# A helical minibinder against chorismate mutase

This site on bacterial chorismate mutase poses a problem of mixed chemistry. Small nonpolar patches lie among amides, charged side chains and exposed backbone, so a binder has to cover hydrophobic surface while compensating the polar groups it takes away from water. All complexes here are modelled, and the outcomes are predictions drawn from them, with nothing measured.

Target sequence: MMRKTLTEIRQEIDRLDTELIKLLAQRQKWVEQAGSIKPHNDAQAVAAPERVAQVIHARREQAAAAGLSPDVAEAVWRAMIDAFINLELKVNQA

Starting binder, 63 residues: SLIKYLIYAYKSSYEHLANELKEGGDLSEKLKRNIRNYLRQLARQIPELEKEDEEEEKRKAAQ

Co-folded model of the target and the binder:
């Protein structure tokens, strides 16, 4: 069997990123619902730092079990959560 | 430990929301006021958690 080329590797990563977009779109719908049911203009409820700590901890543990770097998982979930908090704040202010 | 994760999460939340006050364009004045109030709360809580973490580490080192 021939070794995978860089082009073939990038194609597989692109395919995975397409699936990740679908999952993020689903996550966004739930985040929007959370923002709408929380008390309006409640920055603390939206930020939810205790929940964020629990999520980061759980995702690091899941990453280790799945063979993903826990540091990678933490960096990705932190960036993702921050972006979704911005979206949730806009929903929560309406 | 959970204390260390909370400190990191609170500092990250503080940094993120402080940046949104400076750079965020479409937040209402009421929400901006509530964010400022929450940032003041975090500024009080973070040093308290750091003190708790230091005291816990001292107890572990003494055992």
């Amino acid at each position: 069997m021939m070794r995978k080329t860089l082009t073939e590797i990038r194609q597989e990563i692109d395919r995975l990123d397409t699936e990740l977009i679908k999952l993020l779109a689903q996550r966004q719908k739930w985040v929007e619902q959370a923002g709408s049911i929380k008390p309006h203009n409640d920055a603390q409820a939206v930020a939810a730092p205790e929940r964020v700590a629990q999520v980061i901890h759980a995702r690091r543990e899941q990453a280790a079990a799945a063979g993903l770097s826990p540091d990678v998982a933490e960096a990705v979930w932190r960036a993702m959560i921050d972006a979704f908090i911005n979206l949730e704040l806009k929903v929560n202010q309406a | 430990s959970l204390i260390k994760y909370l400190i990191y999460a609170y500092k990250s939340s503080y940094e993120h929301l402080a940046n949104e006050l400076k750079e965020g364009g479409d937040l209402s004045e009421k929400l901006k006021r509530n964010i400022r109030n929450y940032l003041r709360q975090l500024a009080r809580q973070i040093p308290e958690l750091e003190k708790e973490d230091e005291e816990e580490e001292k107890r572990k080192a003494a055992q």

The binder meets the target with two helices and the loop between them. Each variant is made from the best design so far and compared with it.

## Aromatic side chains on the two helices

Binder Tyr10, on helix 1, lies against target Pro49 and Glu50 and hydrogen-bonds to the glutamate. Tyr10 to His is computed to be neutral. Histidine keeps the proline contact but loses Glu50, while several contacts elsewhere come and go. The Glu50 bond appears dispensable, but with no gain, tyrosine stays.

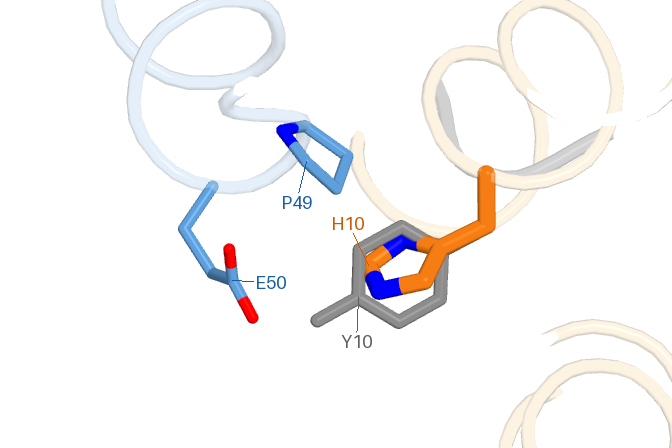
Binder Tyr10 to His, with the old side chain in gray, the new one in orange, and target Pro49 and Glu50 in blue. The close-ups each come from a single predicted structure, whose polar contacts are dashed; some don't hold up in repeat predictions, and the text doesn't count them.

On helix 2, Tyr38 to Ile replaces a ring that covers target Gln44, Ala47 and Pro49. The substitution is computed to be strongly unfavorable, and the binder can no longer be placed reliably. A short, branched side chain probably cannot span the same patch.

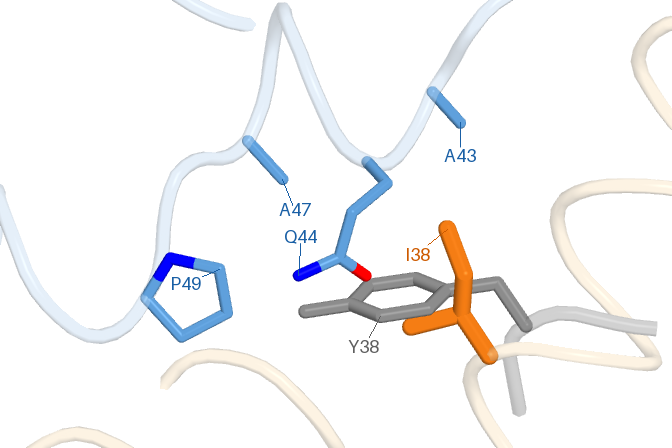
Binder Tyr38 to Ile beside target Ala43, Gln44, Ala47 and Pro49.

Binder Tyr8 rests on target Glu74 and Arg78. Removing its hydroxyl with Tyr8 to Phe is computed to be neutral, and tyrosine is retained. The ring still meets Arg78 but leaves Glu74, and binder Tyr38 loses target Ala47. The hydroxyl seems to add little.

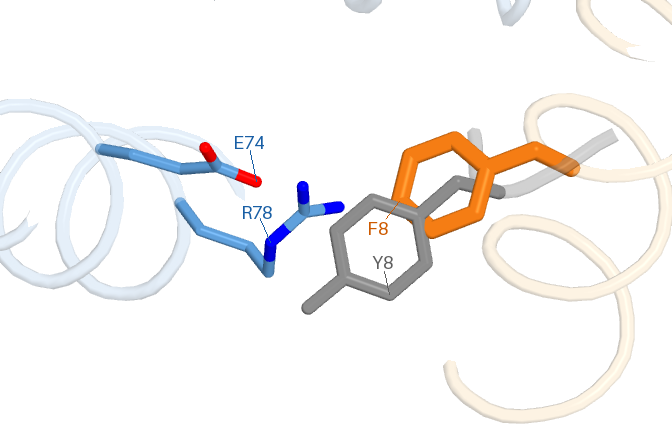
Binder Tyr8 to Phe beside target Glu74 and Arg78.

## The loop and its flanking helices

Ser12 to Gly and Leu31 to Lys come together. The serine hydrogen-bonds to target Arg78, and the leucine sits among target Asn41, Ala43, Leu89 and Gln93. The pair is computed to be unfavorable, with no dependable complex to inspect. Glycine may loosen helix 1, or lysine may bring charge into a partly nonpolar recess, but the effects cannot be separated.

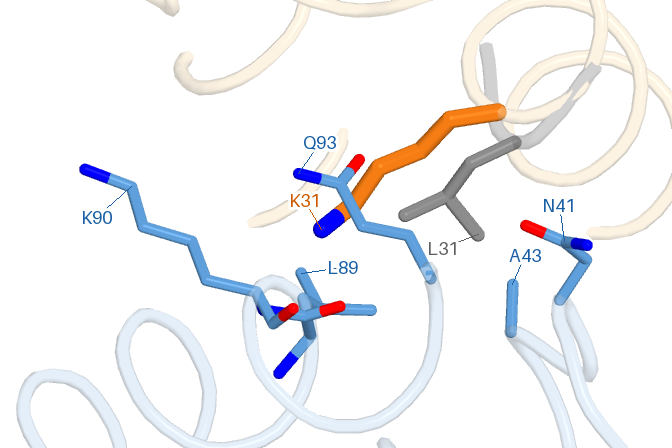
Binder Leu31 to Lys, laid onto the earlier pose, with target Asn41, Ala43, Leu89, Lys90 and Gln93.

In the binder's loop, Ser28 hydrogen-bonds to target Gln93 through its backbone. Ser28 to Ala is computed to be strongly unfavorable and leaves the binding geometry uncertain. That contact does not explain the result, since alanine has the same backbone groups. The serine hydroxyl may help shape the loop.

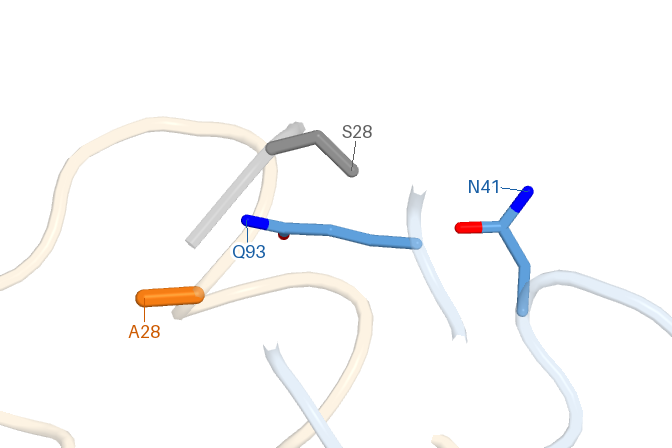
Binder Ser28 to Ala, superposed on the earlier pose, with target Asn41 and Gln93.

Another variant pairs Ser12 to Tyr with Leu31 to Ser, again changing the partner of target Arg78 and the side chain between target Ala43 and Leu89. It is computed to be strongly unfavorable, and no trustworthy arrangement emerges. Tyrosine could crowd the arginine, serine could leave the leucine's space empty, or both.

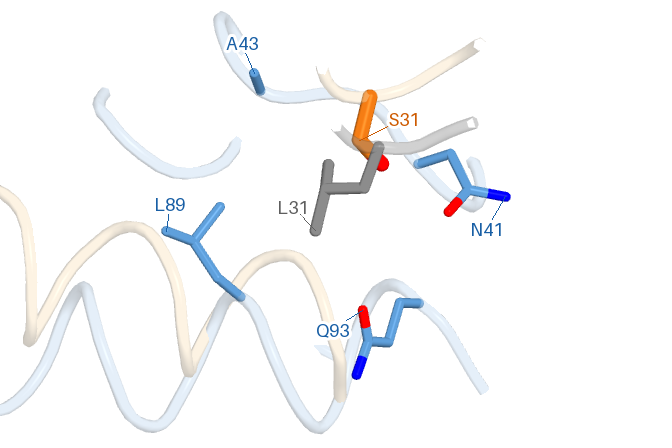
Binder Leu31 to Ser, laid onto the earlier pose, with target Asn41, Ala43, Leu89 and Gln93.

The binder's Gln41 forms a hydrogen bond with target Gln44. For Gln41 to Leu, the effect is computed to be negligible, so glutamine stays. Leucine only grazes Gln44, and binder Tyr38 loses target Ala47. The bond between the amides may be worth little because water can satisfy both.

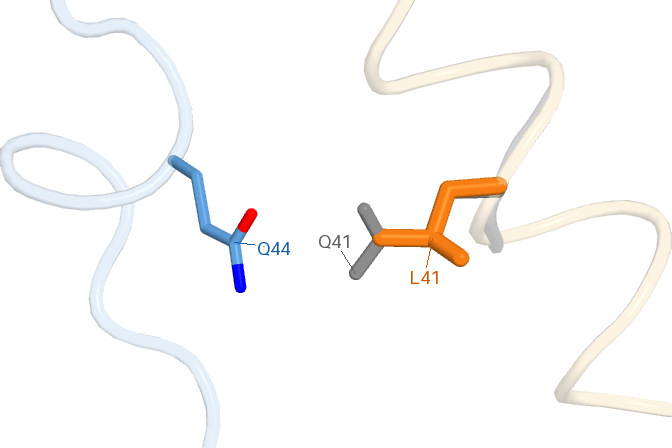
Binder Gln41 to Leu beside target Gln44.

Leu17 to Gln changes a residue in marginal contact with target Ala47 and Leu89, while Tyr38 to Arg replaces the ring over target Gln44, Ala47 and Pro49. Together they are computed to be strongly unfavorable, with the binder's placement unresolved. Flexible, charged arginine is plausibly a poor substitute for the ring, though glutamine might also disturb packing between the binder's helices.

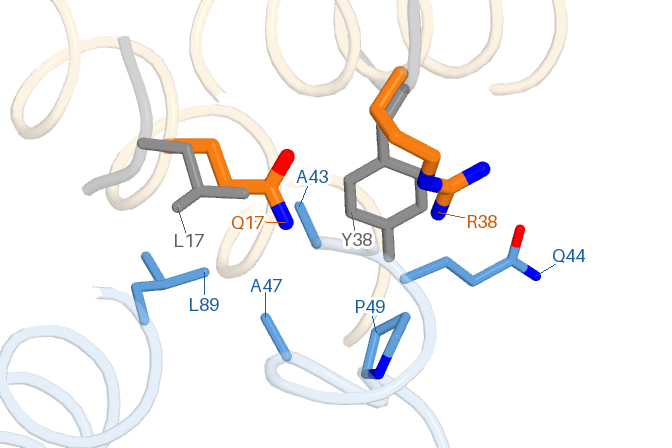
Binder Tyr38 to Arg and Leu17 to Gln, with target Ala43, Gln44, Ala47, Pro49 and Leu89.

Ser28 to Leu puts a larger hydrophobic group on the loop residue whose backbone meets target Gln93. This is computed to be strongly unfavorable, and new contacts cannot be assigned. As with alanine, the missing hydroxyl is a possible cause.

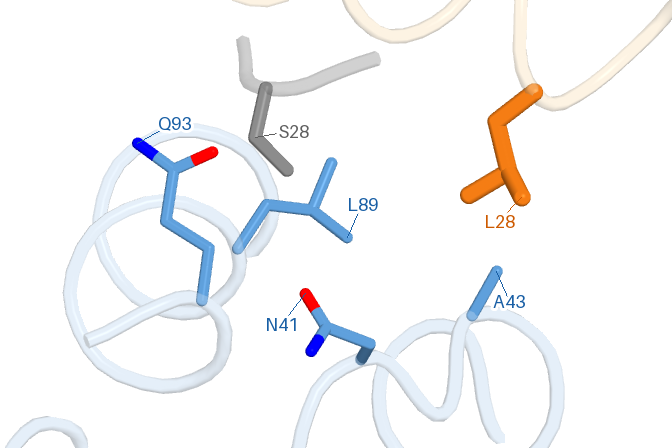
Binder Ser28 to Leu, superposed on the earlier pose, with target Asn41, Ala43, Leu89 and Gln93.

Ser28 to Arg places a long, charged hydrogen-bond donor at the same backbone contact with target Gln93. It too is computed to be strongly unfavorable, without a reliable complex. Small, hydrophobic and charged replacements all fare badly, which suggests a specific job for serine, perhaps capping the start of helix 2.

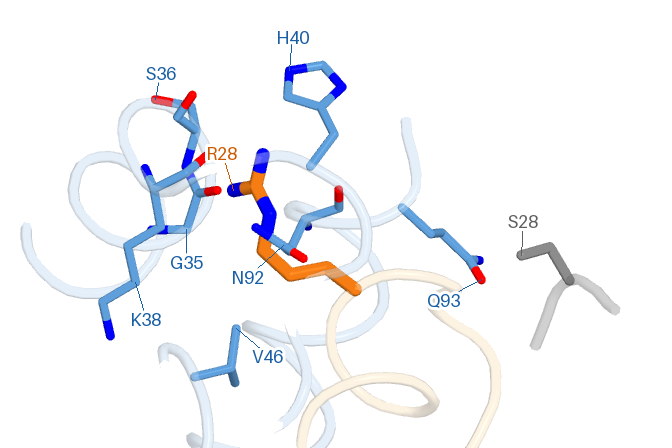
Binder Ser28 to Arg, laid onto the earlier pose, with target residues including Lys38, His40, Asn92 and Gln93.

## Helix 2 along the target's Asn41 to Pro49 stretch

Binder Asn34 hydrogen-bonds to the backbone of target Asn41. Asn34 to Ser is computed to be favorable, and this variant replaces the starting sequence as the best design so far. Serine bonds to the backbone of both Asn41 and Ala43, although binder Tyr5 loses target His57. A short hydroxyl side chain probably fits more closely where the target's loop turns into helix.

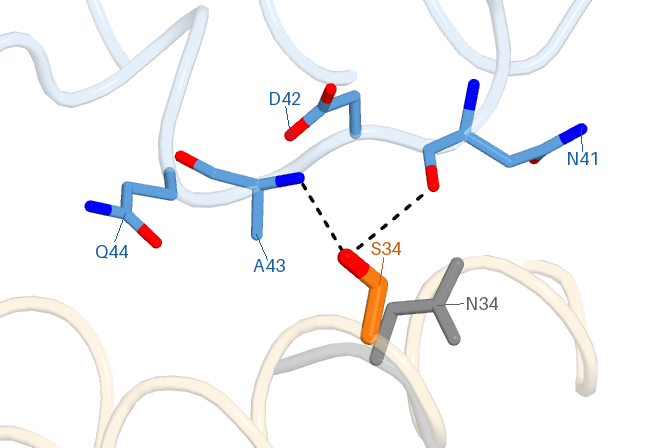
Binder Asn34 to Ser beside target Asn41, Asp42, Ala43 and Gln44.

With Ser34 in place, Tyr38 to Gly removes the side chain lying across target Gln44, Ala47 and Pro49. The variant is computed to be strongly unfavorable and has no well-defined docking. Glycine presumably leaves the patch uncovered and may also weaken the helix.

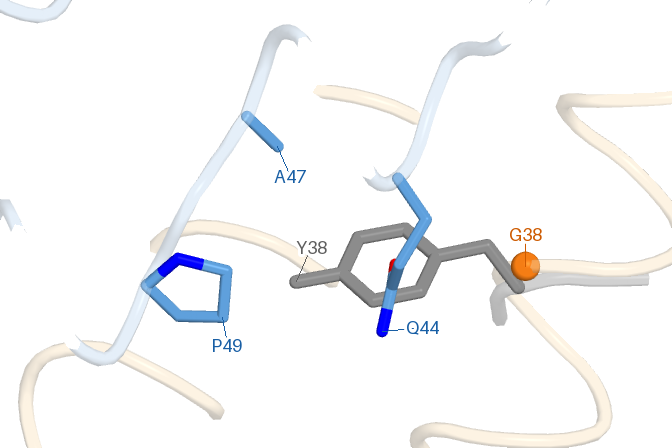
Binder Tyr38 to Gly beside target Gln44, Ala47 and Pro49.

## Around the target's Asn41 loop and C-terminal helix

Binder Glu20 leans on target Asn86 and hydrogen-bonds to it. Glu20 to Ala is computed to be neutral and is not kept. Alanine gives up Asn86 and just brushes target Leu89. Elsewhere, binder Tyr5 regains target His57 and binder Tyr38 loses target Ala47. The glutamate's bond looks optional.

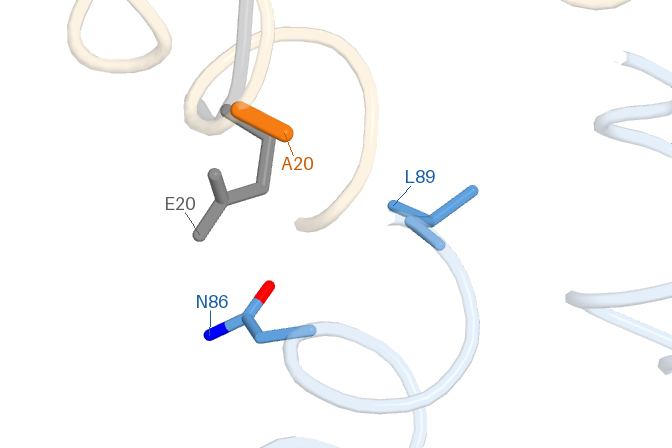
Binder Glu20 to Ala beside target Asn86 and Leu89.

Glu20 to Asp keeps the charge facing target Asn86 but shortens its reach. This is also computed to be neutral, so glutamate remains. Aspartate only skims target Asn86 and Leu89, binder Tyr5 again meets target His57, and binder His16 loses its bond to the backbone of target Asp82. Neither length nor charge seems critical at position 20.

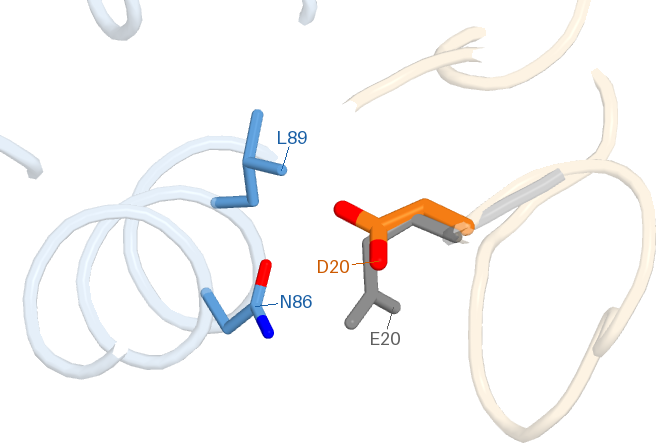
Binder Glu20 to Asp beside target Asn86 and Leu89.

Binder Ser34 bonds to the target backbone at Asn41 and Ala43, and Ser34 to Tyr moves its hydroxyl to the end of a ring. The substitution is computed to be strongly unfavorable, leaving no credible placement. There is probably too little room for a ring so near the target's main chain.

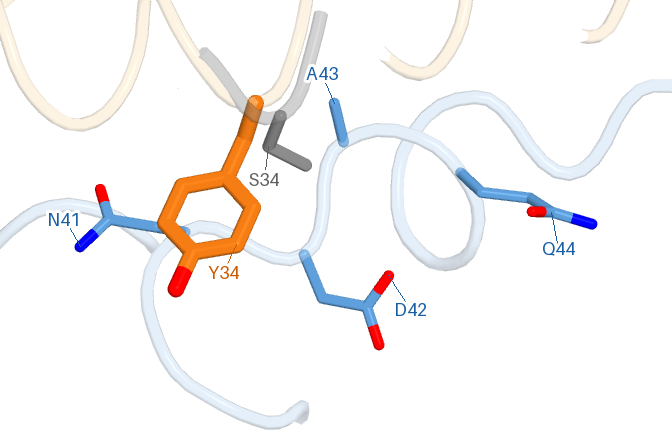
Binder Ser34 to Tyr beside target Asn41, Asp42, Ala43 and Gln44.

Leu31 to Met alters the side chain nestled among target Asn41, Ala43, Leu89 and Gln93. It is computed to be favorable and joins Ser34 in the best design so far. Methionine keeps those neighbors and also reaches target Asn92. Its longer, unbranched chain likely follows the recess better while remaining nonpolar.

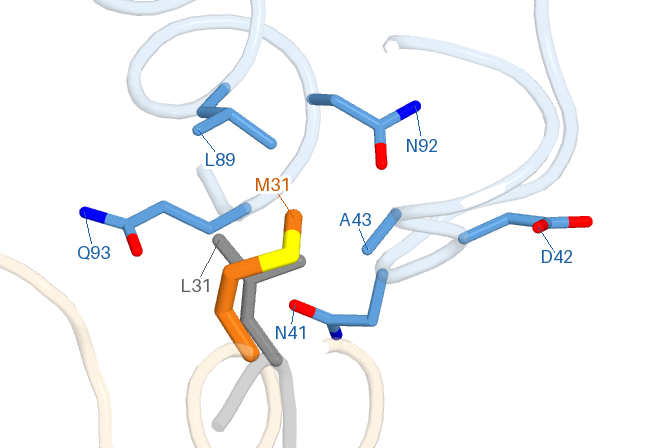
Binder Leu31 to Met among target Asn41, Asp42, Ala43, Leu89, Asn92 and Gln93.

## The contact face of helix 1

Binder His16 lies against target Asp82 and Ile85, hydrogen-bonding to the Asp82 backbone and to target Asn86. His16 to Thr is computed to be unfavorable. Threonine touches and bonds to Asp82 but loses Ile85 and Asn86. Binder Leu17 settles onto target Leu89, while binder Tyr38 loses target Ala47 and binder Gln41 its bond to target Gln44. Threonine seems too short to bridge successive turns of the target helix as the imidazole does.

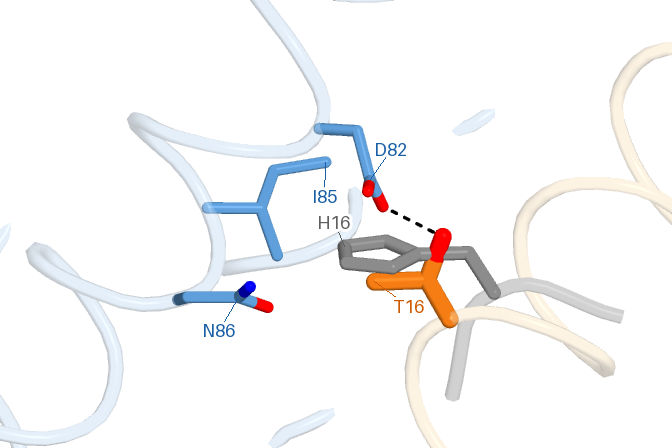
Binder His16 to Thr beside target Asp82, Ile85 and Asn86.

Ala9 to Ser comes with Asp53 to Leu. Binder Ala9 now touches target Pro49, whereas binder Asp53, on helix 2, has no persistent target contact. The pair is computed to be favorable, and both substitutions are kept. Ser9 hydrogen-bonds to the Pro49 backbone and rests against target Ala53, while Leu53 still has no steady partner on the target. Binder Tyr8 and Asp26 gain contacts with target Arg78 and Lys90, respectively. The new backbone bond is a tempting explanation, but leucine could also stabilize its helix, and neither substitution is tested alone.

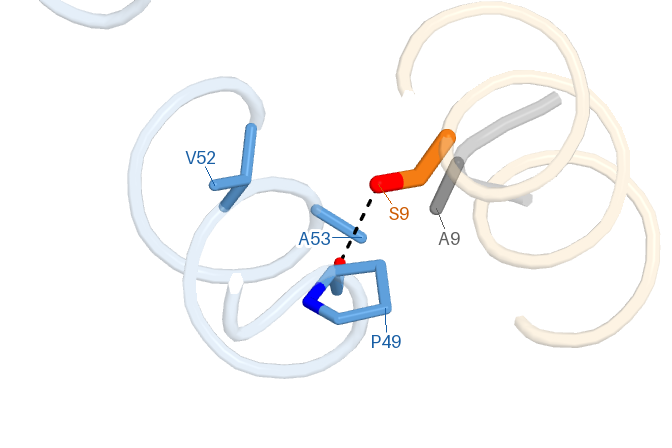
Binder Ala9 to Ser beside target Pro49, Val52 and Ala53.

## The interface as a whole

The best design overall carries Ala9 to Ser, Leu31 to Met, Asn34 to Ser and Asp53 to Leu. It is computed to be far more favorable than the start, and its interface is predicted with confidence.

Final binder: SLIKYLIYSYKSSYEHLANELKEGGDLSEKMKRSIRNYLRQLARQIPELEKELEEEEKRKAAQ

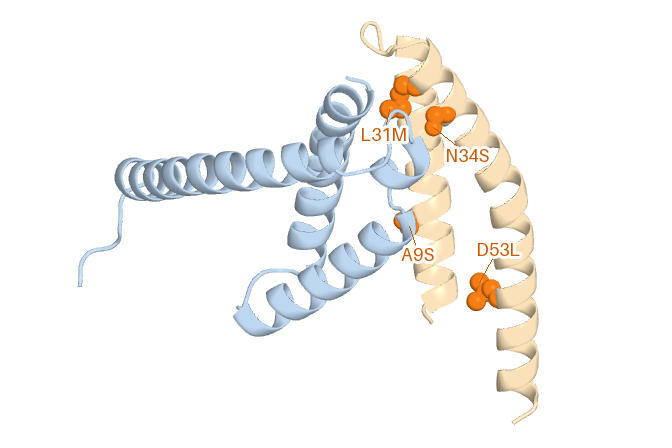
The whole final complex, with the target pale blue, the binder pale orange and the side chains that differ from the start as orange spheres.

The predictions favor a binder that packs against the target with an aromatic Tyr38 across Gln44, Ala47 and Pro49, a flexible, nonpolar Met31 between Ala43 and Leu89, and His16 bridging Asp82 and Asn86. They favor a small hydroxyl facing exposed target backbone, clearly at binder position 34 and possibly at 9. They also favor keeping Ser28 in the binder's loop, although its contacts do not reveal why.

Binder positions 8, 10, 20 and 41 tolerate the substitutions tried, so a modelled hydrogen bond is not in itself a sign that a residue matters. The changes to avoid for predicted binding are removing the ring at 38, adding bulk at 34, shortening His16 and replacing Ser28. Charged or small polar residues at 31, and glycine or tyrosine at 12, also look risky, though that evidence comes only from paired substitutions.